# Tuning an antibody against a Pseudomonas DUF7716 protein

The target is a DUF7716 domain-containing protein from Pseudomonas: MLMSKINTKESTTIASVIEAVQSGSVNIDDLCVYAEEDVDDISLELICYLDEYPTVSGDIEVFSDFVVSNNLELVYYGQQFKDVVINVLSQKKSASLEEVLSALNYYLENDDFLEVN

The starting antibody Fv, numbered sequentially along each chain, is: VH: EVQLQESGPSLVKPSQTLSLTCSVTGDSVSARDWSWIRKFPGNKLEYMGYIRPTGTIRYHPSLKSRISITRDTSKNQYYLQLNSVTTEDTATYYCARDYLEYWGQGTSVTVSS VL: DIVLTQSPATLSVTPGDSVSLSCRASQSVLVNLHWYQQKSHESPRLLIKYASELESGIPSRFSGSGSGTDFTLSINSVETEDFGMYFCQQSNKNPHTFGGGTKLEIK

Predicted complex (target, then binder):
């Protein structure tokens, strides 16, 4: 499979972000995952964007001009996303995208790592 | 870049409450995991606890009855309170961002009569 | 709590030597094991995350290996600025814990 490079502020999918984090073709430590809609759970086909973490000005969080202008919703912090992907693969080298996705959603709900069989 | 700075008293009497502040610049206290770590005399490190973006807090079990970690997003600060201190709480206290790639300079706290 | 046992406690070397520092976990921490350096009067500095991922800005003479319970930090050709304390830390289970440290000192 040809690994595509993921650029910030360009549309992609959760599946592509997982694959890019697994291969190391993107370093997501200082990025967040944004989507056009607020979702309880993410899906592999969810259209998303990578952009910077919010900063703080006075008493409010400030998102990038790209995030604000496109009315995007933060759906995952990149550091946590990477933590989960690495954790799943260290449990099961052959973990499927669906298994990684299940762990990502479990982490959002439980603030903890899913045990993968 | 991201900078962290601890502030608070350097001397606290036994049975009192130790209160420390971490002031953060270059990053949001709402958007990352923020930790308190201490180093005892003899170079032993203890991970005291952290606060998550969701507001969920994880404490070291041995400290759970007397520790509190909170944050104030309007000041971009987070705090440590440690109640009922003893001389065994004498340490250098650090604030840090997980994965602990950014640390404050540390503040030395002595618990003594 | 997961106990991290570091060995040796002290390692005396001459600049230019290559060394390995051990960290052994009481139960599996998968690859959630990180290495720090702390020099006198300084804050700890992250060297390696996830057992083997070199942190940005850290010299390539540092490397990490291992998974599960046995981990190694290696320094090829120790330089004078490398002397100090080295700690491992696990983030797989709460509470997160540190090892007792290895002191790297000049022979």
């Amino acid at each position: 499979m040809l690994m595509s490079k993921i650029n910030t502020k360009e549309s992609t999918t959760i599946a592509s972000v997982i694959e890019a984090v697994q291969s190391g073709s993107v370093n997501i430590d200082d990025l967040c995952v944004y989507a056009e809609e607020d979702v309880d759970d993410i899906s592999l086909e969810l259209i998303c964007y990578l952009d910077e973490y919010p900063t703080v000005s006075g008493d409010i969080e400030v998102f990038s001009d790209f995030v604000v202008s496109n009315n995007l919703e933060l759906v995952y912090y990149g550091q946590q996303f990477k933590d989960v992907v690495i954790n799943v693969l260290s449990q099961k080298k052959s973990a499927s995208l669906e298994e990684v996705l299940s762990a990502l959603n479990y982490y959002l709900e439980n603030d903890d790592f899913l045990e993968v069989n | 870049e991201v900078q962290l700075q601890e502030s608070g008293p350097s001397l606290v009497k036994p049975s009192q409450t130790l209160s420390l502040t971490c002031s953060v610049t270059g990053d949001s206290v709402s958007a990352r995991d923020w930790s308190w770590i201490r180093k005892f005399p003899g170079n032993k490190l203890e991970y005291m606890g952290y606060i998550r973006p969701t507001g969920t807090i994880r404490y070291h079990p041995s400290l759970k009855s007397r520790i509190s970690i909170t944050r104030d997003t309007s000041k971009n600060q987070y705090y440590l309170q440690l109640n009922s201190v003893t001389t065994e709480d004498t340490a250098t206290y650090y604030c840090a961002r997980d994965y602990l790639e950014y640390w404050g300079q540390g503040t030395s706290v002595t618990v003594s009569s | 709590d997961i106990v991290l046992t570091q060995s040796p406690a002290t390692l005396s070397v001459t600049p230019g030597d290559s060394v390995s520092l051990s960290c052994r976990a009481s139960q599996s921490v998968l690859v959630n094991l990180h290495w720090y350096q702390q020099k006198s009067h300084e804050s700890p500095r992250l060297l390696i995350k996830y057992a083997s991922e070199l942190e940005s800005g850290i010299p390539s003479r540092f490397s990490g290996s291992g998974s599960g319970t046995d981990f190694t930090l290696s320094i090829n050709s120790v330089e004078t600025e490398d002397f100090g304390m080295y700690f491992c830390q696990q983030s797989n289970k709460n509470p997160h814990t540190f090892g007792g440290g290895t002191k790297l000192e000049i022979k």

Every structure and every effect on binding described here comes from computation, not from an experiment.

## Heavy 99 and the CDR1 loops

After Y to S at heavy position 99 and L to G at light position 30, how well does the antibody bind?

Prediction: Far less well than before. Heavy Y99 rests against target Q79 and D83 and hydrogen-bonds to D83, while light L30 contacts target Q91. The smaller replacements probably cannot span those gaps, though the mutant has no reliable modelled pose to check.

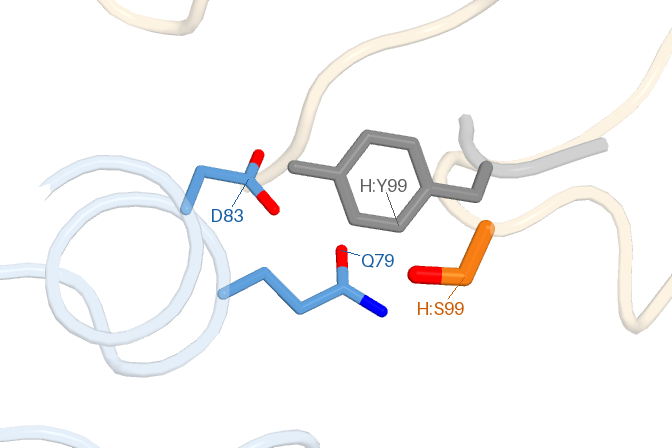
Y to S at heavy position 99 near target Q79 and D83, with the old side chain gray, the new one orange and target residues blue. Here and below, any dashes link polar atoms that lie close in one sampled model; the discussion ignores those that don't recur across predictions.

What do A to W at heavy position 31 and R to S at heavy position 52 do to binding?

Prediction: They weaken it sharply. Heavy A31 nestles against target Y53, P54 and Y77, and heavy R52 makes a salt bridge to target D111 and a hydrogen bond to Y107. The mutant's placement is uncertain, but tryptophan may crowd the first site, and serine has no charge to offer the second.

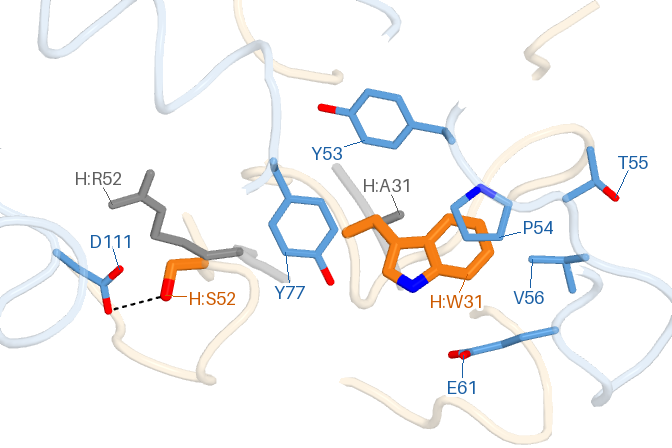
A to W at heavy position 31 and R to S at heavy position 52, with target residues including Y53, P54, Y77 and D111.

Do E to H at heavy position 101 and V to I at light position 31 hurt binding?

Prediction: Yes, badly. Heavy 101 loses a faint contact with target Q79, and light 31 still meets target S90. Elsewhere, heavy S28 leaves target T55 and heavy P53 picks up target Q80. These small shifts do not explain so large a drop.

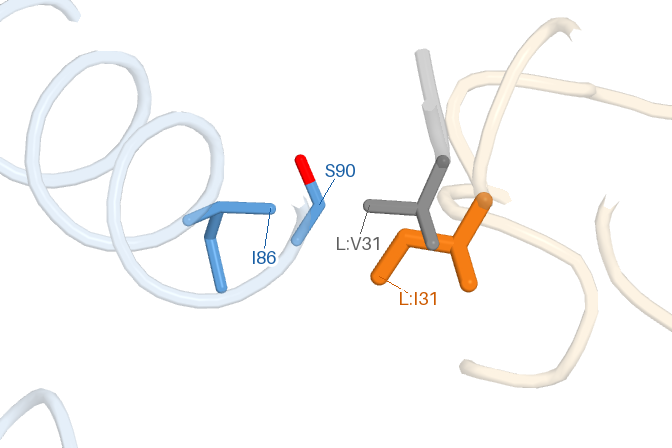
V to I at light position 31, beside target I86 and S90.

Is Y to S at heavy position 99, paired with L to Q at light position 30, an upgrade?

Prediction: No, a steep downgrade, and the starting design remains the current lead. No dependable pose emerges. Losing tyrosine's hold on target Q79 and D83 is again a plausible cause, but the leucine against target Q91 is also gone.

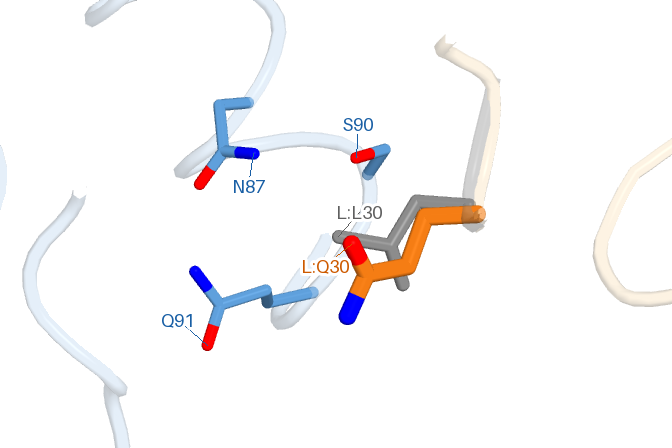
L to Q at light position 30, laid onto the earlier design's pose near target N87, S90 and Q91.

## Target Y77 and the helix around D83

After S to T at heavy position 30, P to G at heavy position 53 and N to F at light position 32, how well does the antibody bind?

Prediction: Better than before, and this mutant becomes the current lead. Light N32 only grazes target N87, whereas phenylalanine's broad ring lies against target D83, I86, N87 and F113. Heavy T30 adds hydrogen bonds to target E61 and, through its backbone, Y77. These gains may outweigh heavy G53's looser contact with target Y77 and the hydrogen bonds lost by heavy S28, R32 and T54.

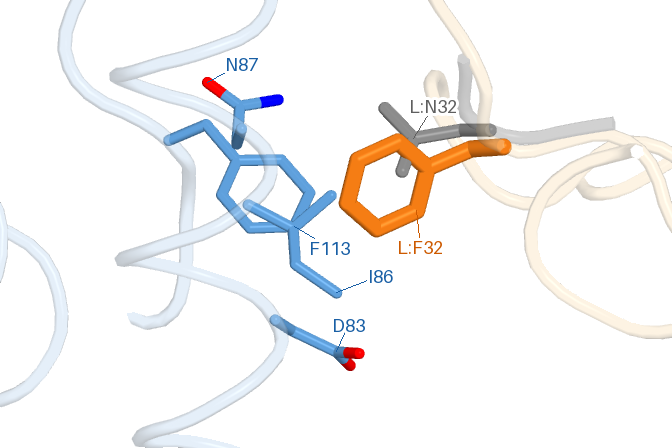
N to F at light position 32, among target D83, I86, N87 and F113.

What do A to L at heavy position 31 and Y to S at heavy position 99 do to binding?

Prediction: They weaken it. Heavy L31 keeps target P54 and Y77 but loses Y53. Heavy S99 gives up target D83 and hardly reaches Q79, suggesting that serine's hydroxyl sits too near the backbone to stand in for tyrosine's.

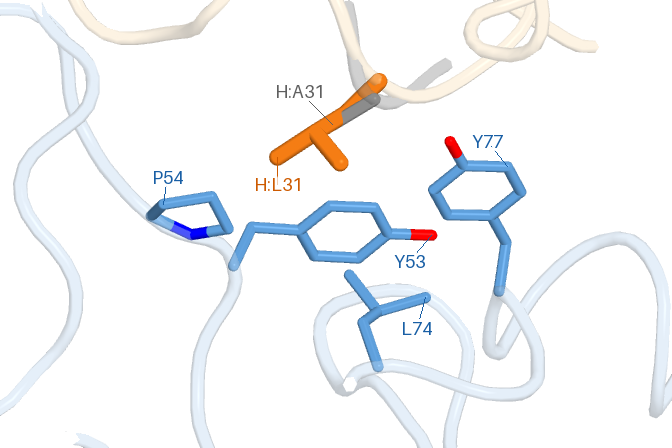
A to L at heavy position 31, near target Y53, P54, L74 and Y77.

Do T to F at heavy position 30, L to S at light position 30 and V to F at light position 31 hurt binding?

Prediction: Yes, severely. The mutant cannot be placed with confidence, so the reasons are tentative. Phenylalanine cannot make heavy T30's hydrogen bond to target E61, and serine offers target S90 and Q91 less surface than light L30 does.

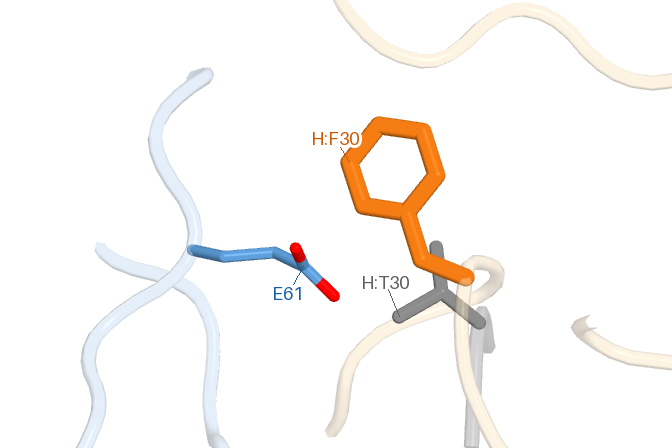
T to F at heavy position 30, beside target E61.

Is R to S at heavy position 32, with F to I at light position 32, an upgrade?

Prediction: No, a major downgrade. Serine cannot reproduce heavy R32's salt bridge to target D30, and isoleucine may cover the patch around target I86 and F113 less fully than a ring. Without a trustworthy pose, either could be responsible.

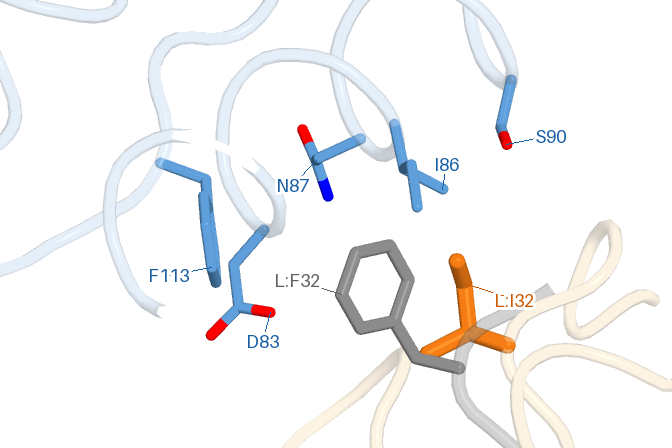
F to I at light position 32, near target D83, I86, N87, S90 and F113.

After R to Q at heavy position 32, L to V at light position 30 and Y to I at light position 50, how well does the antibody bind?

Prediction: Less well than the current lead. Neutral heavy Q32 loses the salt bridge to target D30 and the contact with Y53. Light I50 keeps target I86 but drops tyrosine's hydrogen bonds to Q79 and D83. Light V30 holds target S90 and Q91 and adds N87, so the lost polar bonds look like the likelier cost.

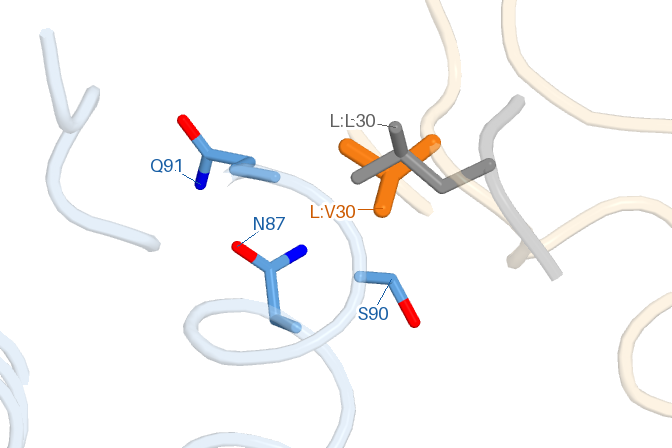
L to V at light position 30, beside target N87, S90 and Q91.

## The acidic sites at target D83 and D111

What do G to A at heavy position 53 and Y to R at heavy position 99 do to binding?

Prediction: They strengthen it, and both join the current lead. Heavy R99 replaces tyrosine's hydrogen bond with salt bridges to target D29 and D83, and also bonds to the backbone of Q79. A long, positive side chain seems well matched to these acids. Heavy A53's methyl group restores contact with target Y77, and heavy D33 gains a hydrogen bond to target Q80, so the credit may be shared.

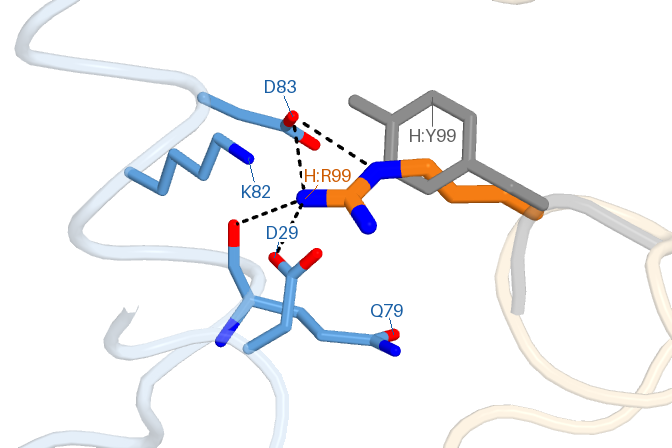
Y to R at heavy position 99, among target D29, Q79, K82 and D83.

Do T to K at heavy position 56 and R to S at heavy position 99 hurt binding?

Prediction: Yes, a great deal. Heavy K56 stays against target D111 and adds hydrogen bonds to the backbone of L108 and E109. Heavy S99, however, forfeits arginine's salt bridges and only brushes target Q79, which probably outweighs anything lysine adds.

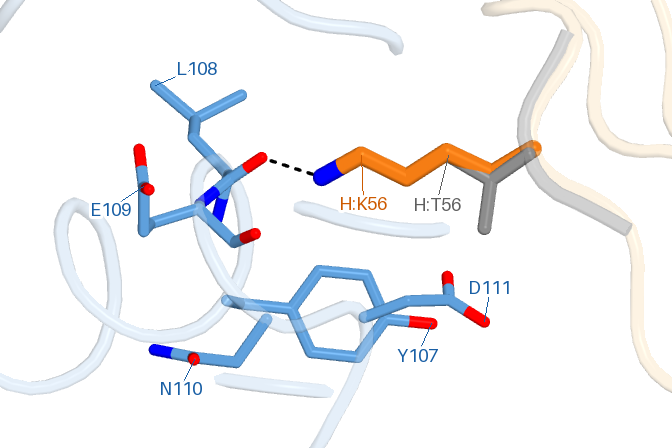
T to K at heavy position 56, alongside target Y107 through D111.

Is R to K at heavy position 99, with L to S at light position 30, an upgrade?

Prediction: No, a big downgrade. Heavy K99 still pairs with target D83 but loses D29 and Q79. Light S30 trades leucine's packing against target S90 and Q91 for a hydrogen bond to S90. Charge alone may not replace arginine's broad, branched tip, though the missing leucine could matter as much.

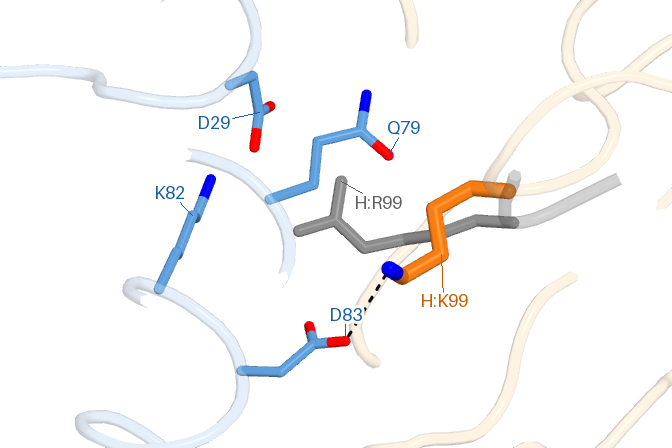
R to K at heavy position 99, near target D29, Q79, K82 and D83.

After D to G at heavy position 33 and R to Q at heavy position 58, how well does the antibody bind?

Prediction: Less well than before. Heavy R58 forms a salt bridge with target D111 and hydrogen bonds to the backbone of N110 and D111, while the shorter, neutral glutamine scarcely reaches that loop. Heavy G33 also loses aspartate's bond to target Q80. A new bond from heavy E101 to target Q79 apparently does not compensate.

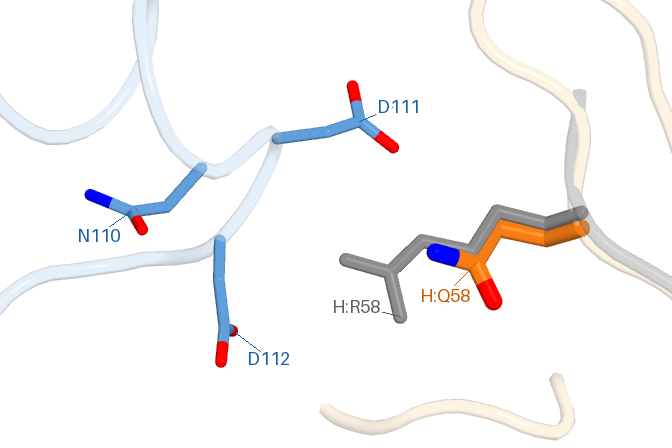
R to Q at heavy position 58, beside target N110, D111 and D112.

What do R to S at heavy position 99 and N to L at light position 92 do to binding?

Prediction: They weaken it. Heavy S99 manages a hydrogen bond to target Q79 but cannot keep the salt bridges to D29 and D83. Light L92 swaps a hydrogen bond to target N87 for contact with F113. The new nonpolar contact seems too little to cover the polar losses.

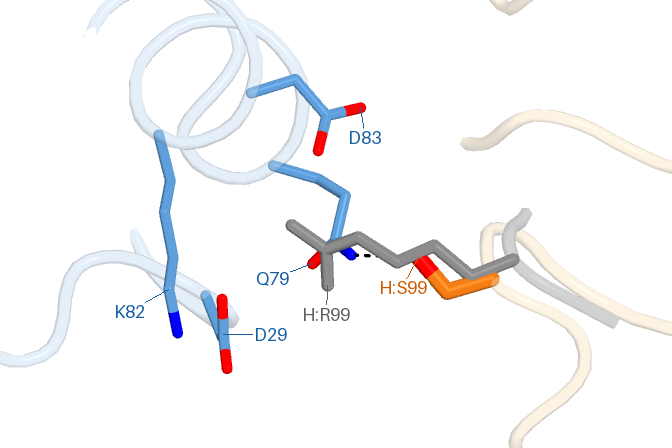
R to S at heavy position 99, near target D29, Q79, K82 and D83.

Do T to V at heavy position 56 and L to G at heavy position 100 hurt binding?

Prediction: No, they help, and this mutant becomes the current lead. Heavy V56 sits against target D111 as threonine does, and heavy 100 has no lasting target contact either way. The differences lie elsewhere: heavy R32 and E101 gain hydrogen bonds to target Q79, and heavy R32 also bonds to target D29's backbone, while heavy D98 and R99 give up some contact with Q79. Glycine may let the heavy CDR3 loop settle differently, but its effect cannot be separated from valine's.

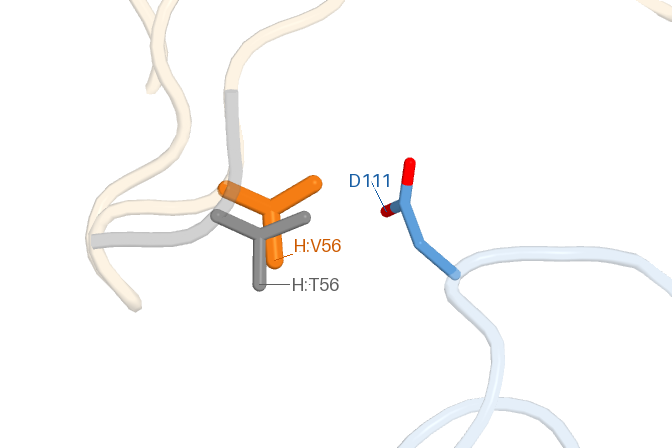
T to V at heavy position 56, next to target D111.

## Around target Q79 and the CDR2 loops

Is R to S at heavy position 99, with L to Q at light position 30, an upgrade?

Prediction: No, a large downgrade. Heavy S99 loses the salt bridge to target D83, and heavy R32 and E101 both lose their hydrogen bonds to target Q79. Light 30 shifts from target Q91 to S90. The damage appears to spread beyond the mutated side chains.

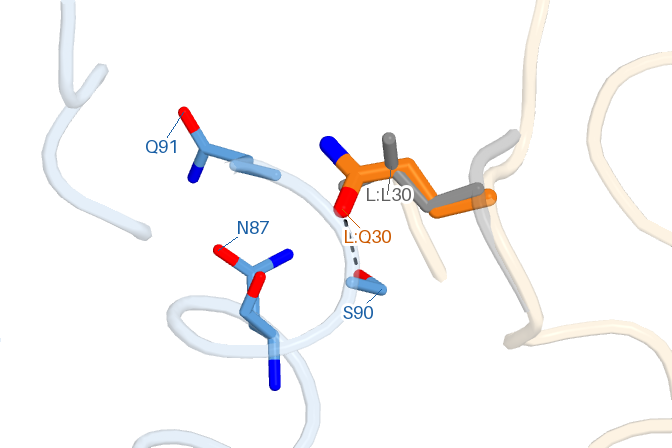
L to Q at light position 30, beside target N87, S90 and Q91.

After R to N at heavy position 52, V to A at heavy position 56 and Y to F at light position 50, how well does the antibody bind?

Prediction: Less well than the current lead. Heavy N52 offers target D111 a hydrogen bond in place of a salt bridge and loses Y107, while heavy A56 still touches D111. Light F50 keeps target I86 but loses K82 and, lacking a hydroxyl, the bond to D83. Poorer pairing with both target acids is a likely explanation.

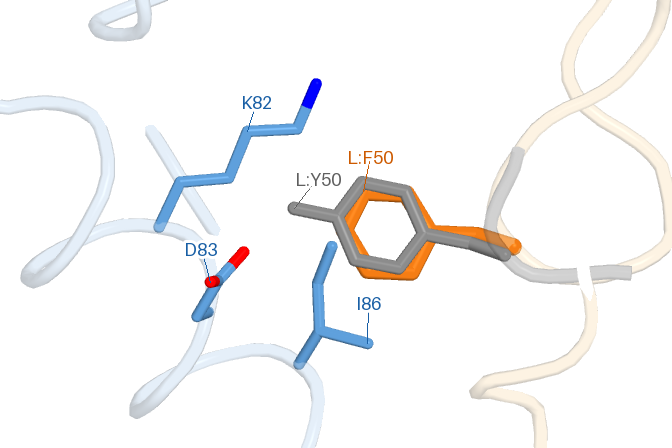
Y to F at light position 50, near target K82, D83 and I86.

What do D to P at heavy position 27, T to S at heavy position 30 and A to V at heavy position 53 do to binding?

Prediction: They weaken it greatly. Heavy 27 still only skims target V56, and heavy 53 still meets target Y77. Hydrogen bonds vanish, however, from heavy 30 to target E61, heavy R32 to target Q79 and heavy D33 to target Q80. Rigid proline or bulkier valine may be nudging the loops out of position.

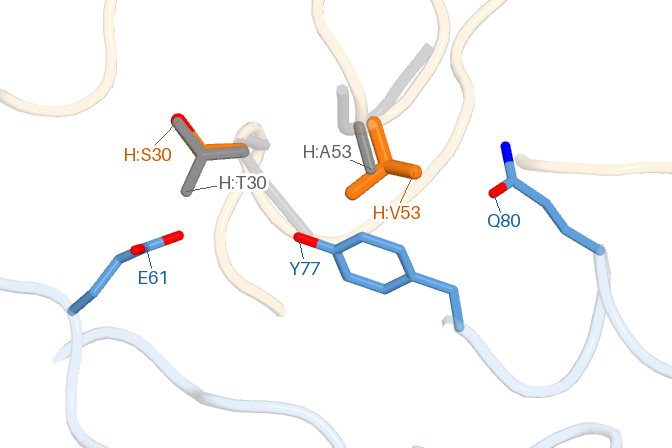
A to V at heavy position 53 and T to S at heavy position 30, with target E61, Y77 and Q80.

## The whole interface

The best design overall is: VH: EVQLQESGPSLVKPSQTLSLTCSVTGDSVTARDWSWIRKFPGNKLEYMGYIRATGVIRYHPSLKSRISITRDTSKNQYYLQLNSVTTEDTATYYCARDRGEYWGQGTSVTVSS VL: DIVLTQSPATLSVTPGDSVSLSCRASQSVLVFLHWYQQKSHESPRLLIKYASELESGIPSRFSGSGSGTDFTLSINSVETEDFGMYFCQQSNKNPHTFGGGTKLEIK

Its heavy chain carries S to T at position 30, P to A at position 53, T to V at position 56, Y to R at position 99 and L to G at position 100. Its light chain carries N to F at position 32. It is predicted to bind far better than the starting design, with a confidently modelled interface.

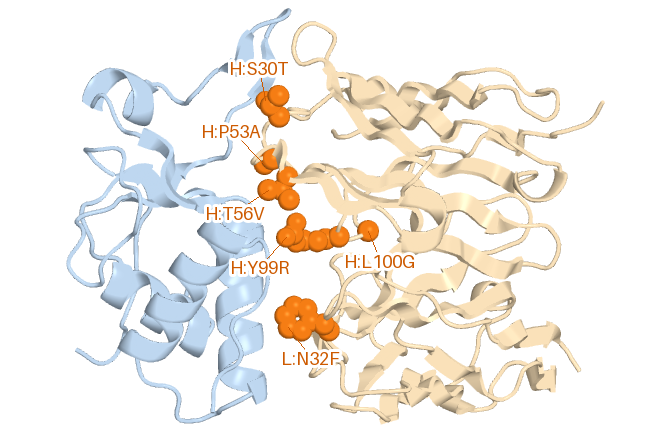
The final complex, with the target pale blue, the antibody pale orange and side chains that differ from the start as orange spheres.

Because every mutant combines mutations, the preferences at individual positions are inferences. The predictions favor arginines facing the target's acids: heavy 32 at D30, heavy 99 at D83, and heavy 52 and 58 at D111. Along the target helix, they favor phenylalanine at light 32 over I86 and nearby F113, tyrosine at light 50 to bond with D83, and leucine at light 30 against Q91.

Around those anchors, the favored design has hydrogen bonds from heavy T30, D33 and E101 to target E61, Q80 and Q79 respectively. It also keeps small residues at heavy 31, 53 and 100.

The predictions argue against adding bulk near target P54 and Y77, removing the hydroxyl at light 50, or shortening the arginines. The most consistent warning concerns serine at heavy 99, since every mutant carrying it is predicted to bind less well than the design it comes from.